Researcher: The target is an Imm1 family immunity protein from Prauserella, possibly a single domain of it.

Target sequence: MVALDAWYDHDGPTRVTTAAELDAVLDTVAAMSGPTLVAFNAADDPASAGLLNVGLDAERGVGVVHHAGRGRGYFSLGEASNVDTMLYYYMGSDTEFPPQSEIPVADVRRAAHEYFVNGALPASVIRWQRDERSTV

Starting binder: MAEKIIEYLKELKEKGKYDKRDVSLVFAEVVSVEELSEKDKKEITDLLNELAEQSDSSIKIALEQLINKYVEKQ

Folding the sequences together gives this model.
């Protein structure tokens, strides 16, 4: 497991060192109004872990994931047939997610826990599509 | 040289609107480079400050953290 900073409000980061603290952050974000994004970085080795952006929309039972690390970006890839860009709000600032990026909230939460455990792109629970801006 | 970082920042400046995803991708490029020259740090920092001046408070905070915690430490 890796210590994380979680960014979801203007009071600065919430430190996460246990699975229970991770769930508390995710529950806090899920309780916010509308689709909301929390950003995670590893406290000690951010280059190795990359950045994980987690979006939750509890009313619709879905969320999104974006991972950016070592010159690569990825969005979650679901089976939803959304044809429009989805918006999740990072402290009120809209963040665009591509069509088909939404996945069940349970898979979003499992991906966040895999990132916490491994300090890396969570590859075993969800499928990914490339962020077109990533430079390989 | 940090050409990919500088290229992306110039594209964001021309675009005029960017979000947390864009900032996260800039971070990914910064951390993929083992070392930044002082010239490149200055150019990247100047571009990031220009973007931060155009941004809402949440994105401005993210850009300032990128400068202070990641660019200056490379």
């Amino acid at each position: 497991m890796v210590a994380l900073d979680a960014w979801y409000d203007h009071d600065g980061p919430t430190r996460v060192t246990t699975a229970a603290e991770l769930d508390a952050v995710l529950d806090t974000v899920a309780a916010m109004s509308g689709p909301t994004l929390v950003a995670f970085n590893a406290a000690d080795d951010p280059a190795s872990a990359g950045l994980l952006n987690v979006g939750l929309d509890a009313e619709r039972g879905v969320g999104v994931v974006h991972h950016a690390g070592r010159g690569r970006g990825y969005f979650s890839l679901g089976e939803a047939s959304n044809v429009d860009t989805m918006l999740y709000y990072y402290m009120g600032s809209d963040t665009e997610f591509p069509p088909q990026s939404e996945i069940p909230v349970a898979d979003v939460r499992r991906a966040a826990h895999e990132y916490f455990v491994n300090g890396a792109l969570p590859a075993s629970v969800i499928r990914w599509q490339r962020d077109e801006r990533s430079t390989v | 040289m940090a050409e990919k970082i500088i290229e992306y920042l110039k594209e964001l400046k021309e675009k005029g609107k960017y979000d947390k995803r864009d900032v996260s991708l800039v971070f990914a490029e910064v951390v993929s480079v083992e070392e930044l020259s002082e010239k490149d740090k200055k150019e990247i920092t100047d571009l990031l400050n220009e973007l931060a001046e155009q941004s809402d408070s949440s994105i401005k905070i993210a850009l300032e953290q990128l400068i202070n915690k990641y660019v200056e430490k490379q």

Modeller: All structures and binding effects here are computed, not measured.

Researcher: The first trial makes two substitutions in the binder, Glu29→Ser and Ser58→Val. Glu29 hydrogen-bonds to target Thr135, and Ser58 rests against target Met91. Do they reduce binding?

Modeller: Yes, predicted binding falls sharply. Ser29 only grazes target Gly71, while Val58 touches target Tyr90 and Met91. Binder Asp19 also loses its hydrogen bond to the backbone of target Glu96, and binder Ile59 leaves target Ser93. These losses may contribute, but neither substitution can be singled out. The starting design remains the reference, meaning the best so far, on which each trial builds.

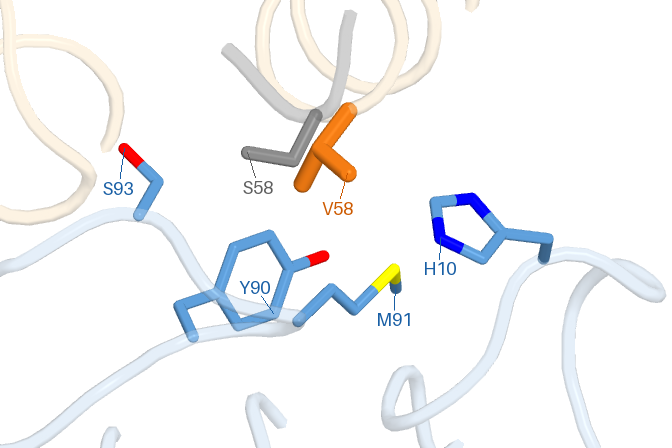
Ser58→Val near target Tyr90, Met91 and Ser93, with the old side chain gray, the new one orange and target residues blue. Here and below, any dashes link polar atoms that lie close in one sampled model; the text goes by what most predictions agree on, which may be fewer bonds.

Researcher: What verdict would you give Phe27→Ile? The ring lies against target Pro46 and Leu51 from the binder's second helix.

Modeller: Strongly unfavourable; predicted binding goes down, and the variant has no reliable placement on the target. Isoleucine is hydrophobic too, but shorter and branched near the backbone, so this patch probably needs the reach and flat face of the ring.

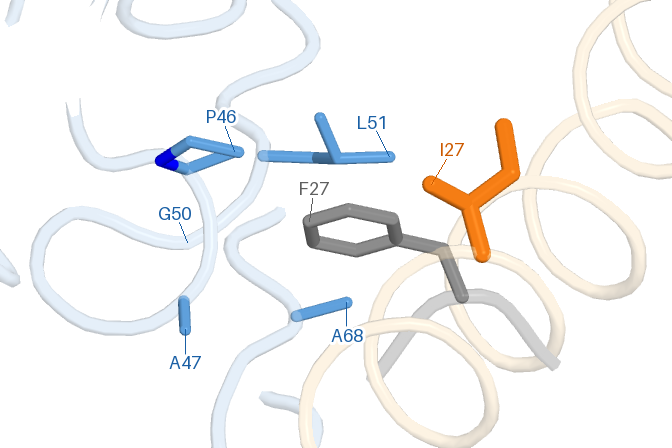
Phe27→Ile, overlaid on the reference pose, near target Pro46, Ala47 and Leu51.

Researcher: Do Arg21→Tyr and Asp56→Asn strengthen binding? Arg21 touches target His66 and Phe75 and forms a salt bridge with target Asp131. Asp56, in a loop, hydrogen-bonds to target Ser93.

Modeller: No, modelled binding gets weaker. Asn56 keeps that hydrogen bond, and Tyr21 spreads across target Asn53, His66, Phe75, Thr95, Phe97 and Arg133. The salt bridge goes, however, and binder Asp19 loses target Thr95 and Glu96. The bulky ring may unsettle its neighbours, though Asn56 could share the blame.

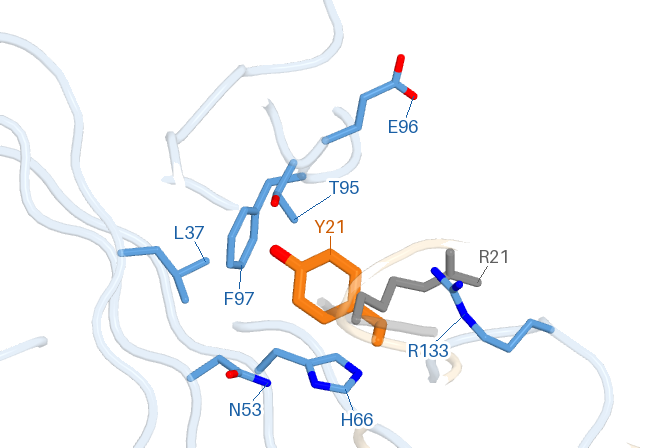
Arg21→Tyr among target His66, Thr95, Phe97 and Arg133.

Researcher: Does binding get worse or better with Ser24→Gln, Asp56→Asn and Ser57→Asn? Ser24 sits against target Leu51 and hydrogen-bonds to target Asn53. Asp56 bonds to target Ser93, and Ser57 just brushes target His10.

Modeller: Much worse, most likely, and no dependable complex is predicted. Glutamine may be too long for the space serine occupies, but with three substitutions together that is only a guess.

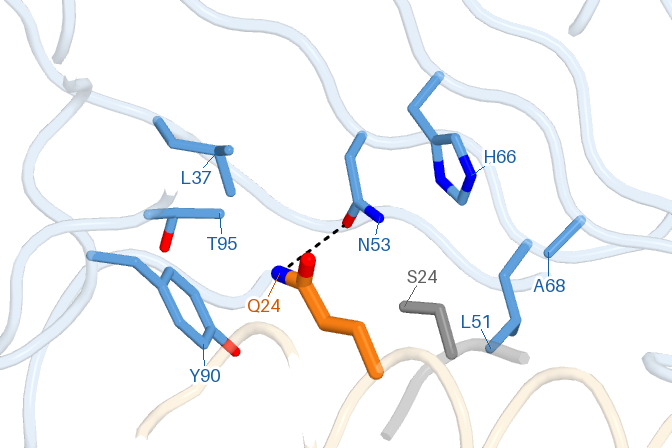
Ser24→Gln near target Leu51, Asn53 and His66.

Researcher: Would ordering Ala28→Asp with Glu29→His give me a better binder? Ala28 nestles against target Ala68 and Gly69, and Glu29 has its hydrogen bond to target Thr135.

Modeller: No, the prediction is a far worse binder, with no trustworthy pose. A carboxylate pressed against alanine and glycine would shed water without finding a compensating charge. That is a plausible cost, although His29 may also matter.

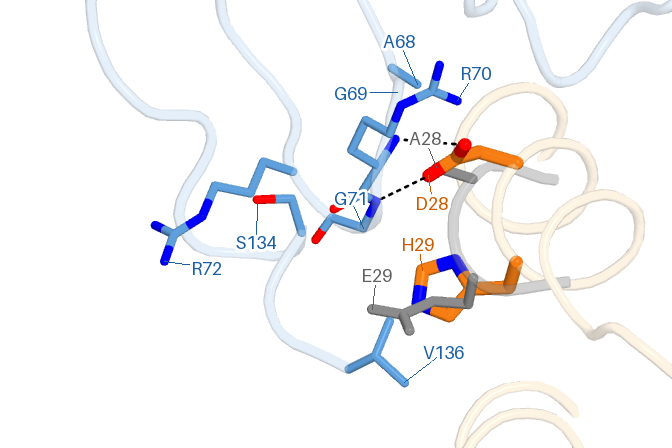
Ala28→Asp and Glu29→His beside target Ala68, Gly69 and Arg70.

Researcher: Do Arg21→Gly and Ala28→Glu reduce binding? They replace the arginine contacting target His66, Phe75 and Asp131, and the alanine against target Ala68 and Gly69.

Modeller: Yes, expected binding drops steeply, and the binder's position becomes uncertain. Glycine leaves no side chain to fill the space at 21 and tends to loosen a helix, while glutamate again brings charge to 28. Either could be enough.

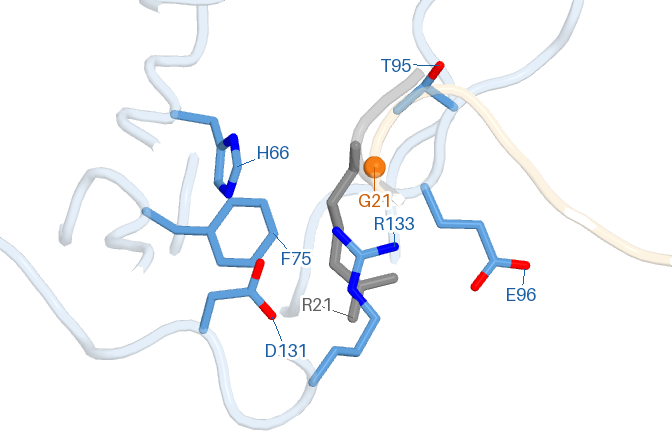
Arg21→Gly near target His66, Phe75 and Asp131.

Researcher: What is your verdict on Arg21→Tyr, Leu25→Val and Glu29→Asp? Leu25 touches target His66, Ala68 and Arg133, between Arg21 at target Phe75 and Asp131 and Glu29 at target Thr135.

Modeller: Very unfavourable; computed binding goes down, with no credible docked arrangement. Tyr21 still allowed a defined complex earlier, so suspicion falls partly on the shorter Val25 and Asp29, which have less reach and suit a helix less well.

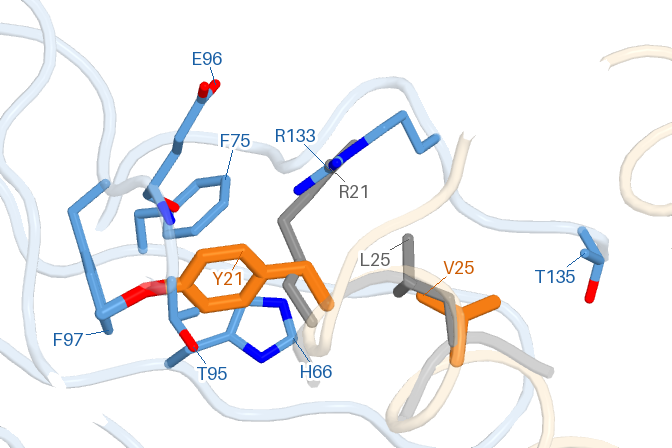
Arg21→Tyr and Leu25→Val near target His66, Phe75, Arg133 and Thr135.

Researcher: Do Arg21→Leu and Leu25→Gln strengthen binding? Both old residues touch target His66, with Arg21 also reaching target Phe75 and Asp131, and Leu25 target Ala68 and Arg133.

Modeller: Yes, they strengthen predicted binding, and this variant becomes the reference. Leu21 contacts target Asn53, His66, Phe75, Thr95, Phe97 and Arg133. Gln25 hydrogen-bonds to the backbone of target Gly69, and binder Asp22 now meets target Arg133. The salt bridge to target Asp131 is therefore dispensable here. Leucine probably suits the aromatic surroundings while glutamine satisfies exposed backbone, but the credit belongs to the pair.

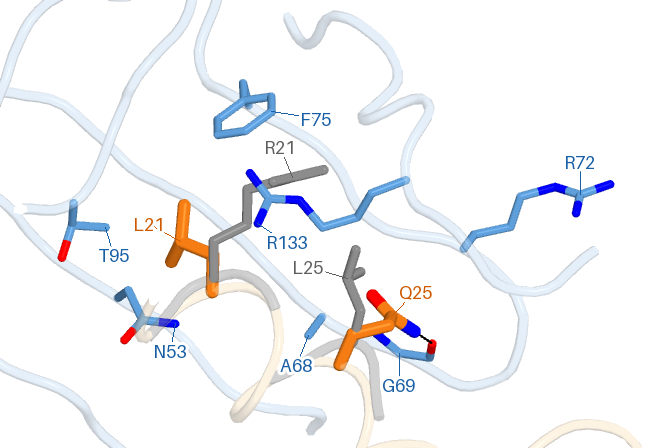
Arg21→Leu and Leu25→Gln near target Gly69, Phe75, Thr95 and Arg133.

Researcher: In that reference, binder Lys20 hydrogen-bonds to target Asn53 and leans on target Tyr90. Does binding get worse or better with Lys20→Phe?

Modeller: Better, most likely, according to the prediction, so Phe20 is carried forward. Its ring lies against target Ala39, Asn53 and Tyr90. Covering this partly nonpolar surface seems to be worth more than the lysine's hydrogen bond, and here the gain belongs to a single substitution.

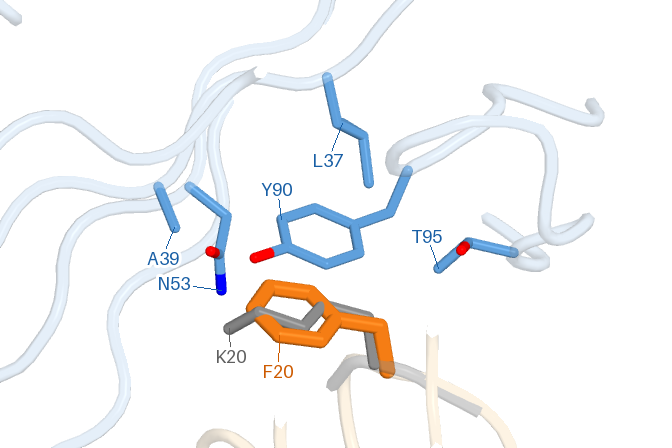
Lys20→Phe beside target Ala39, Asn53 and Tyr90.

Researcher: Would ordering Asp19→Ser, Ala28→Val and Glu29→Gly give me a better binder? Loop residue Asp19 now touches target Thr95, bonds to the backbone of target Glu96 and salt-bridges target Arg133. Ala28 meets target Ala68 and Gly69, while Glu29 touches target Arg70 and bonds to the backbone of target Gly71.

Modeller: Yes, a better binder is predicted, and all three enter the reference. Ser19 keeps only target Thr95, and Gly29 scarcely reaches target Val136. Val28 adds target Arg70 to alanine's contacts, and binder Gln25 moves its backbone hydrogen bond to target Arg72 while touching target Ala68. A snugger nonpolar fit at 28 may outweigh the lost polar bonds, though no variant isolates it.

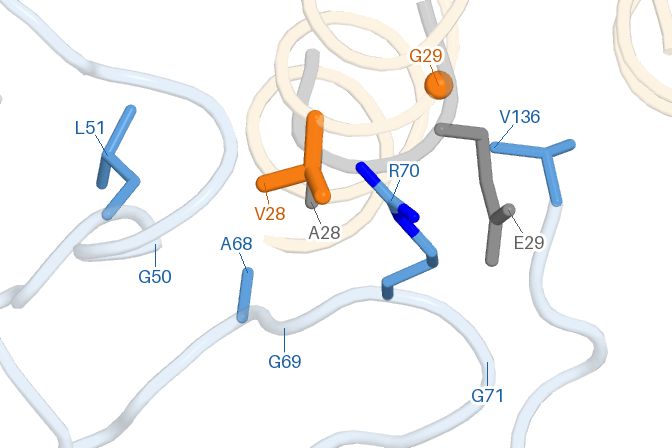
Ala28→Val and Glu29→Gly near target Ala68, Gly69, Arg70 and Val136.

Researcher: Do Leu21→Phe and Asp56→Tyr reduce binding? Leu21 now sits among target His66, Phe75, Thr95 and Arg133, and Asp56 still bonds to target Ser93.

Modeller: Yes, they reduce modelled binding. Phe21 adds target Phe97, but Tyr56 finds no lasting partner. Binder Phe20 shifts away from target Ala39, and binder Ser24 leaves target Leu51. Crowding by the ring at 21, the lost hydrogen bond at 56, or both could be responsible.

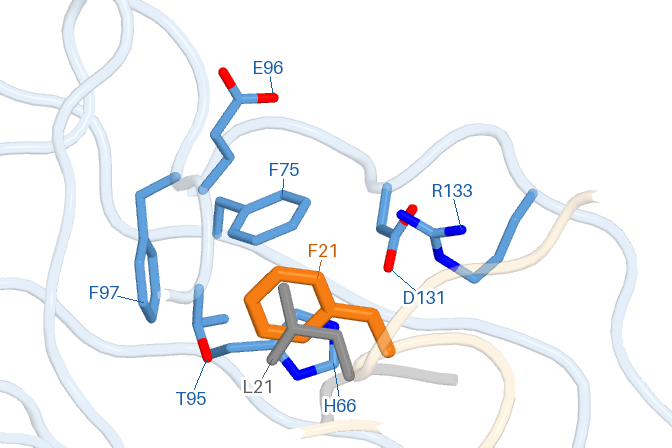
Leu21→Phe among target His66, Phe75, Phe97 and Arg133.

Researcher: What verdict would you give Lys4→Gly? This lysine in the binder's first helix only skims target Val136.

Modeller: Neutral; predicted binding is flat, and the reference stays. Gly4 is just as marginal, so the side chain probably contributes little. Elsewhere, binder Tyr70 takes over contact with target Pro46 from binder Phe27.

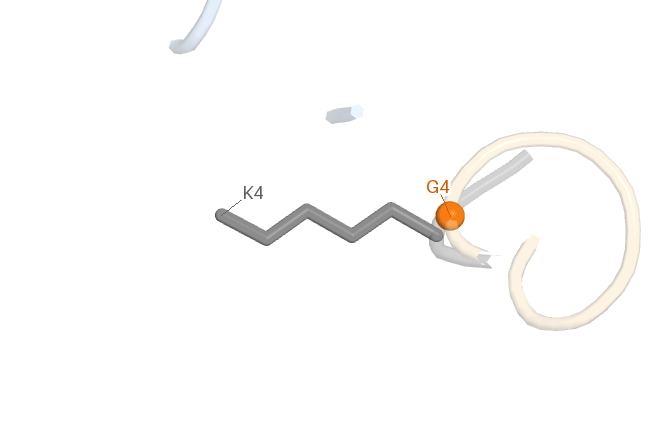
Lys4→Gly, with no target residue close enough to be drawn.

Researcher: Do Lys17→Ala and Asp22→Asn strengthen binding? Lys17, in a loop, has no consistent target contact, while Asp22 forms a salt bridge with target Arg133.

Modeller: No, expected binding stays about the same, so neither is kept. Ala17 remains uninvolved, and Asn22 hardly reaches target Arg133. Binder Gln25 trades target Ala68 for a backbone hydrogen bond to target Val136. Either the salt bridge is worth little or other changes offset its loss.

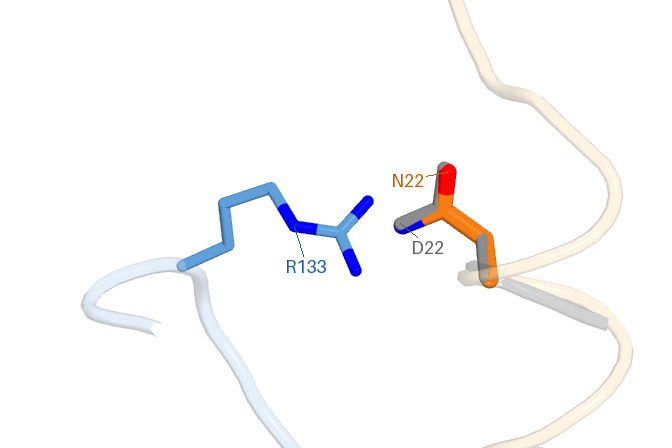
Asp22→Asn beside target Arg133.

Researcher: Does binding get worse or better with Ile5→Val? In the first helix, Ile5 makes only glancing contact with target Val136.

Modeller: Most likely neither, by the prediction, and the reference is unchanged. Val5 does settle against target Val136, but a conservative swap at the edge of the interface probably buries little extra surface.

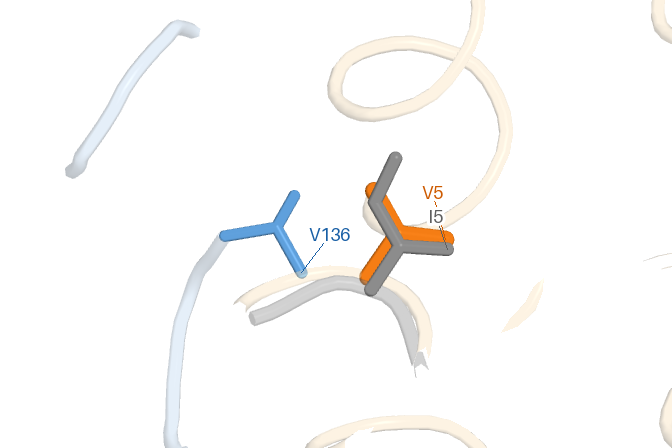
Ile5→Val beside target Val136.

Researcher: Would ordering Leu21→His give me a better binder? It replaces the leucine against target His66, Phe75, Thr95 and Arg133.

Modeller: No, a much worse binder is predicted. His21 keeps target His66, Phe75 and Thr95, adds Phe97 and hydrogen-bonds to the Glu96 backbone. Yet it loses target Arg133, binder Ser19 leaves target Thr95, and binder Ser24 leaves target Leu51. A rigid, polar ring probably fits less well than leucine and costs more to bury, which the new hydrogen bond fails to repay.

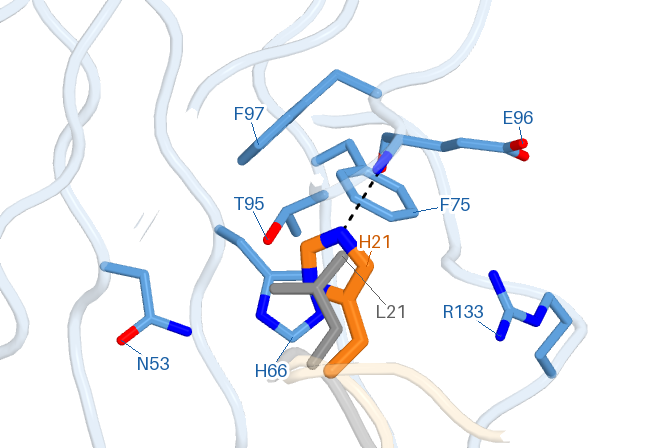
Leu21→His among target His66, Phe75, Glu96 and Phe97.

Researcher: Does Ile59→Ala reduce binding? Ile59, in the binder's fourth helix, rests against target Ser93.

Modeller: Yes, it greatly reduces computed binding. Ala59 all but loses target Ser93. New contacts appear from binder Ile61 to target Met91 and binder Gln65 to target Tyr90, but binder Ser19, Ser24 and Gln25 lose target Thr95, Leu51 and Ala68, respectively. Such distant effects suggest that isoleucine's bulk helps hold the binder in position.

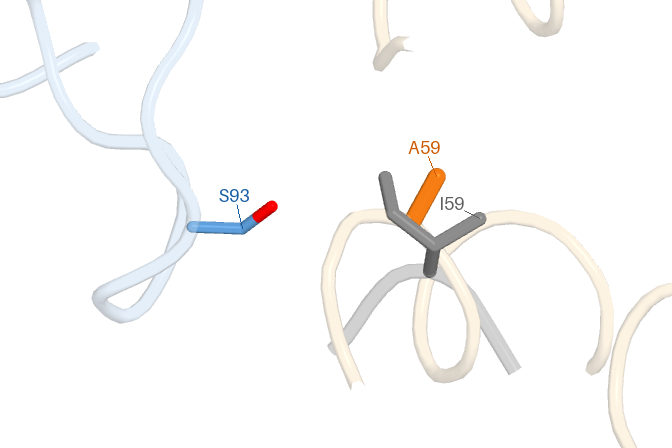
Ile59→Ala beside target Ser93.

Researcher: Which design is best overall?

Modeller: The one carrying Asp19→Ser, Lys20→Phe, Arg21→Leu, Leu25→Gln, Ala28→Val and Glu29→Gly. It is predicted to bind far better than the starting design, with a confidently modelled interface.

Final binder: MAEKIIEYLKELKEKGKYSFLDVSQVFVGVVSVEELSEKDKKEITDLLNELAEQSDSSIKIALEQLINKYVEKQ

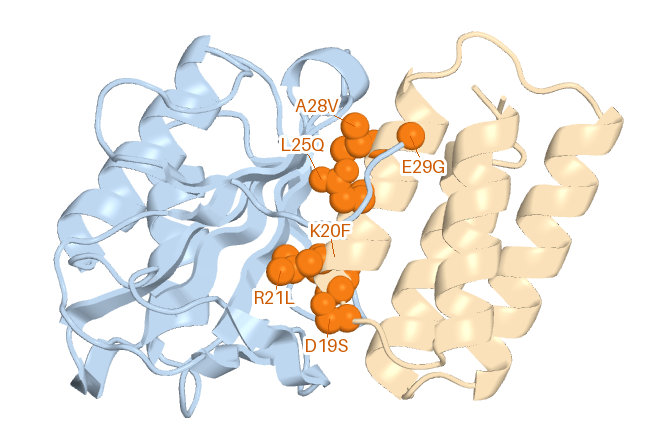
The whole final complex, with the target pale blue, the binder pale orange and side chains that differ from the start as orange spheres.

Researcher: What does this target want from a binder?

Modeller: The predictions favour well-fitted nonpolar side chains along the binder's second helix. Phenylalanine suits 20, against target Ala39 and Tyr90, and 27, against target Pro46 and Leu51. Leucine suits 21, beside target His66 and Phe75. In the fourth helix, the bulk of Ile59 is favoured near target Ser93.

With less certainty, because they were changed only in combination, the predictions favour valine at 28 against target Ala68 and Gly69, glutamine at 25 for bonding to target backbone, and keeping binder Ser24 and Asp56 for their hydrogen bonds to target Asn53 and Ser93. Binder positions 4, 5, 17 and 22 tolerate the substitutions tried, and 19 and 29 need not be acidic.

The predictions argue against histidine at 21, isoleucine at 27 and alanine at 59, and more tentatively against other rings or glycine at 21, acids at 28 and a long side chain at 24. An added contact is no guarantee of better predicted binding, especially when neighbouring residues lose theirs.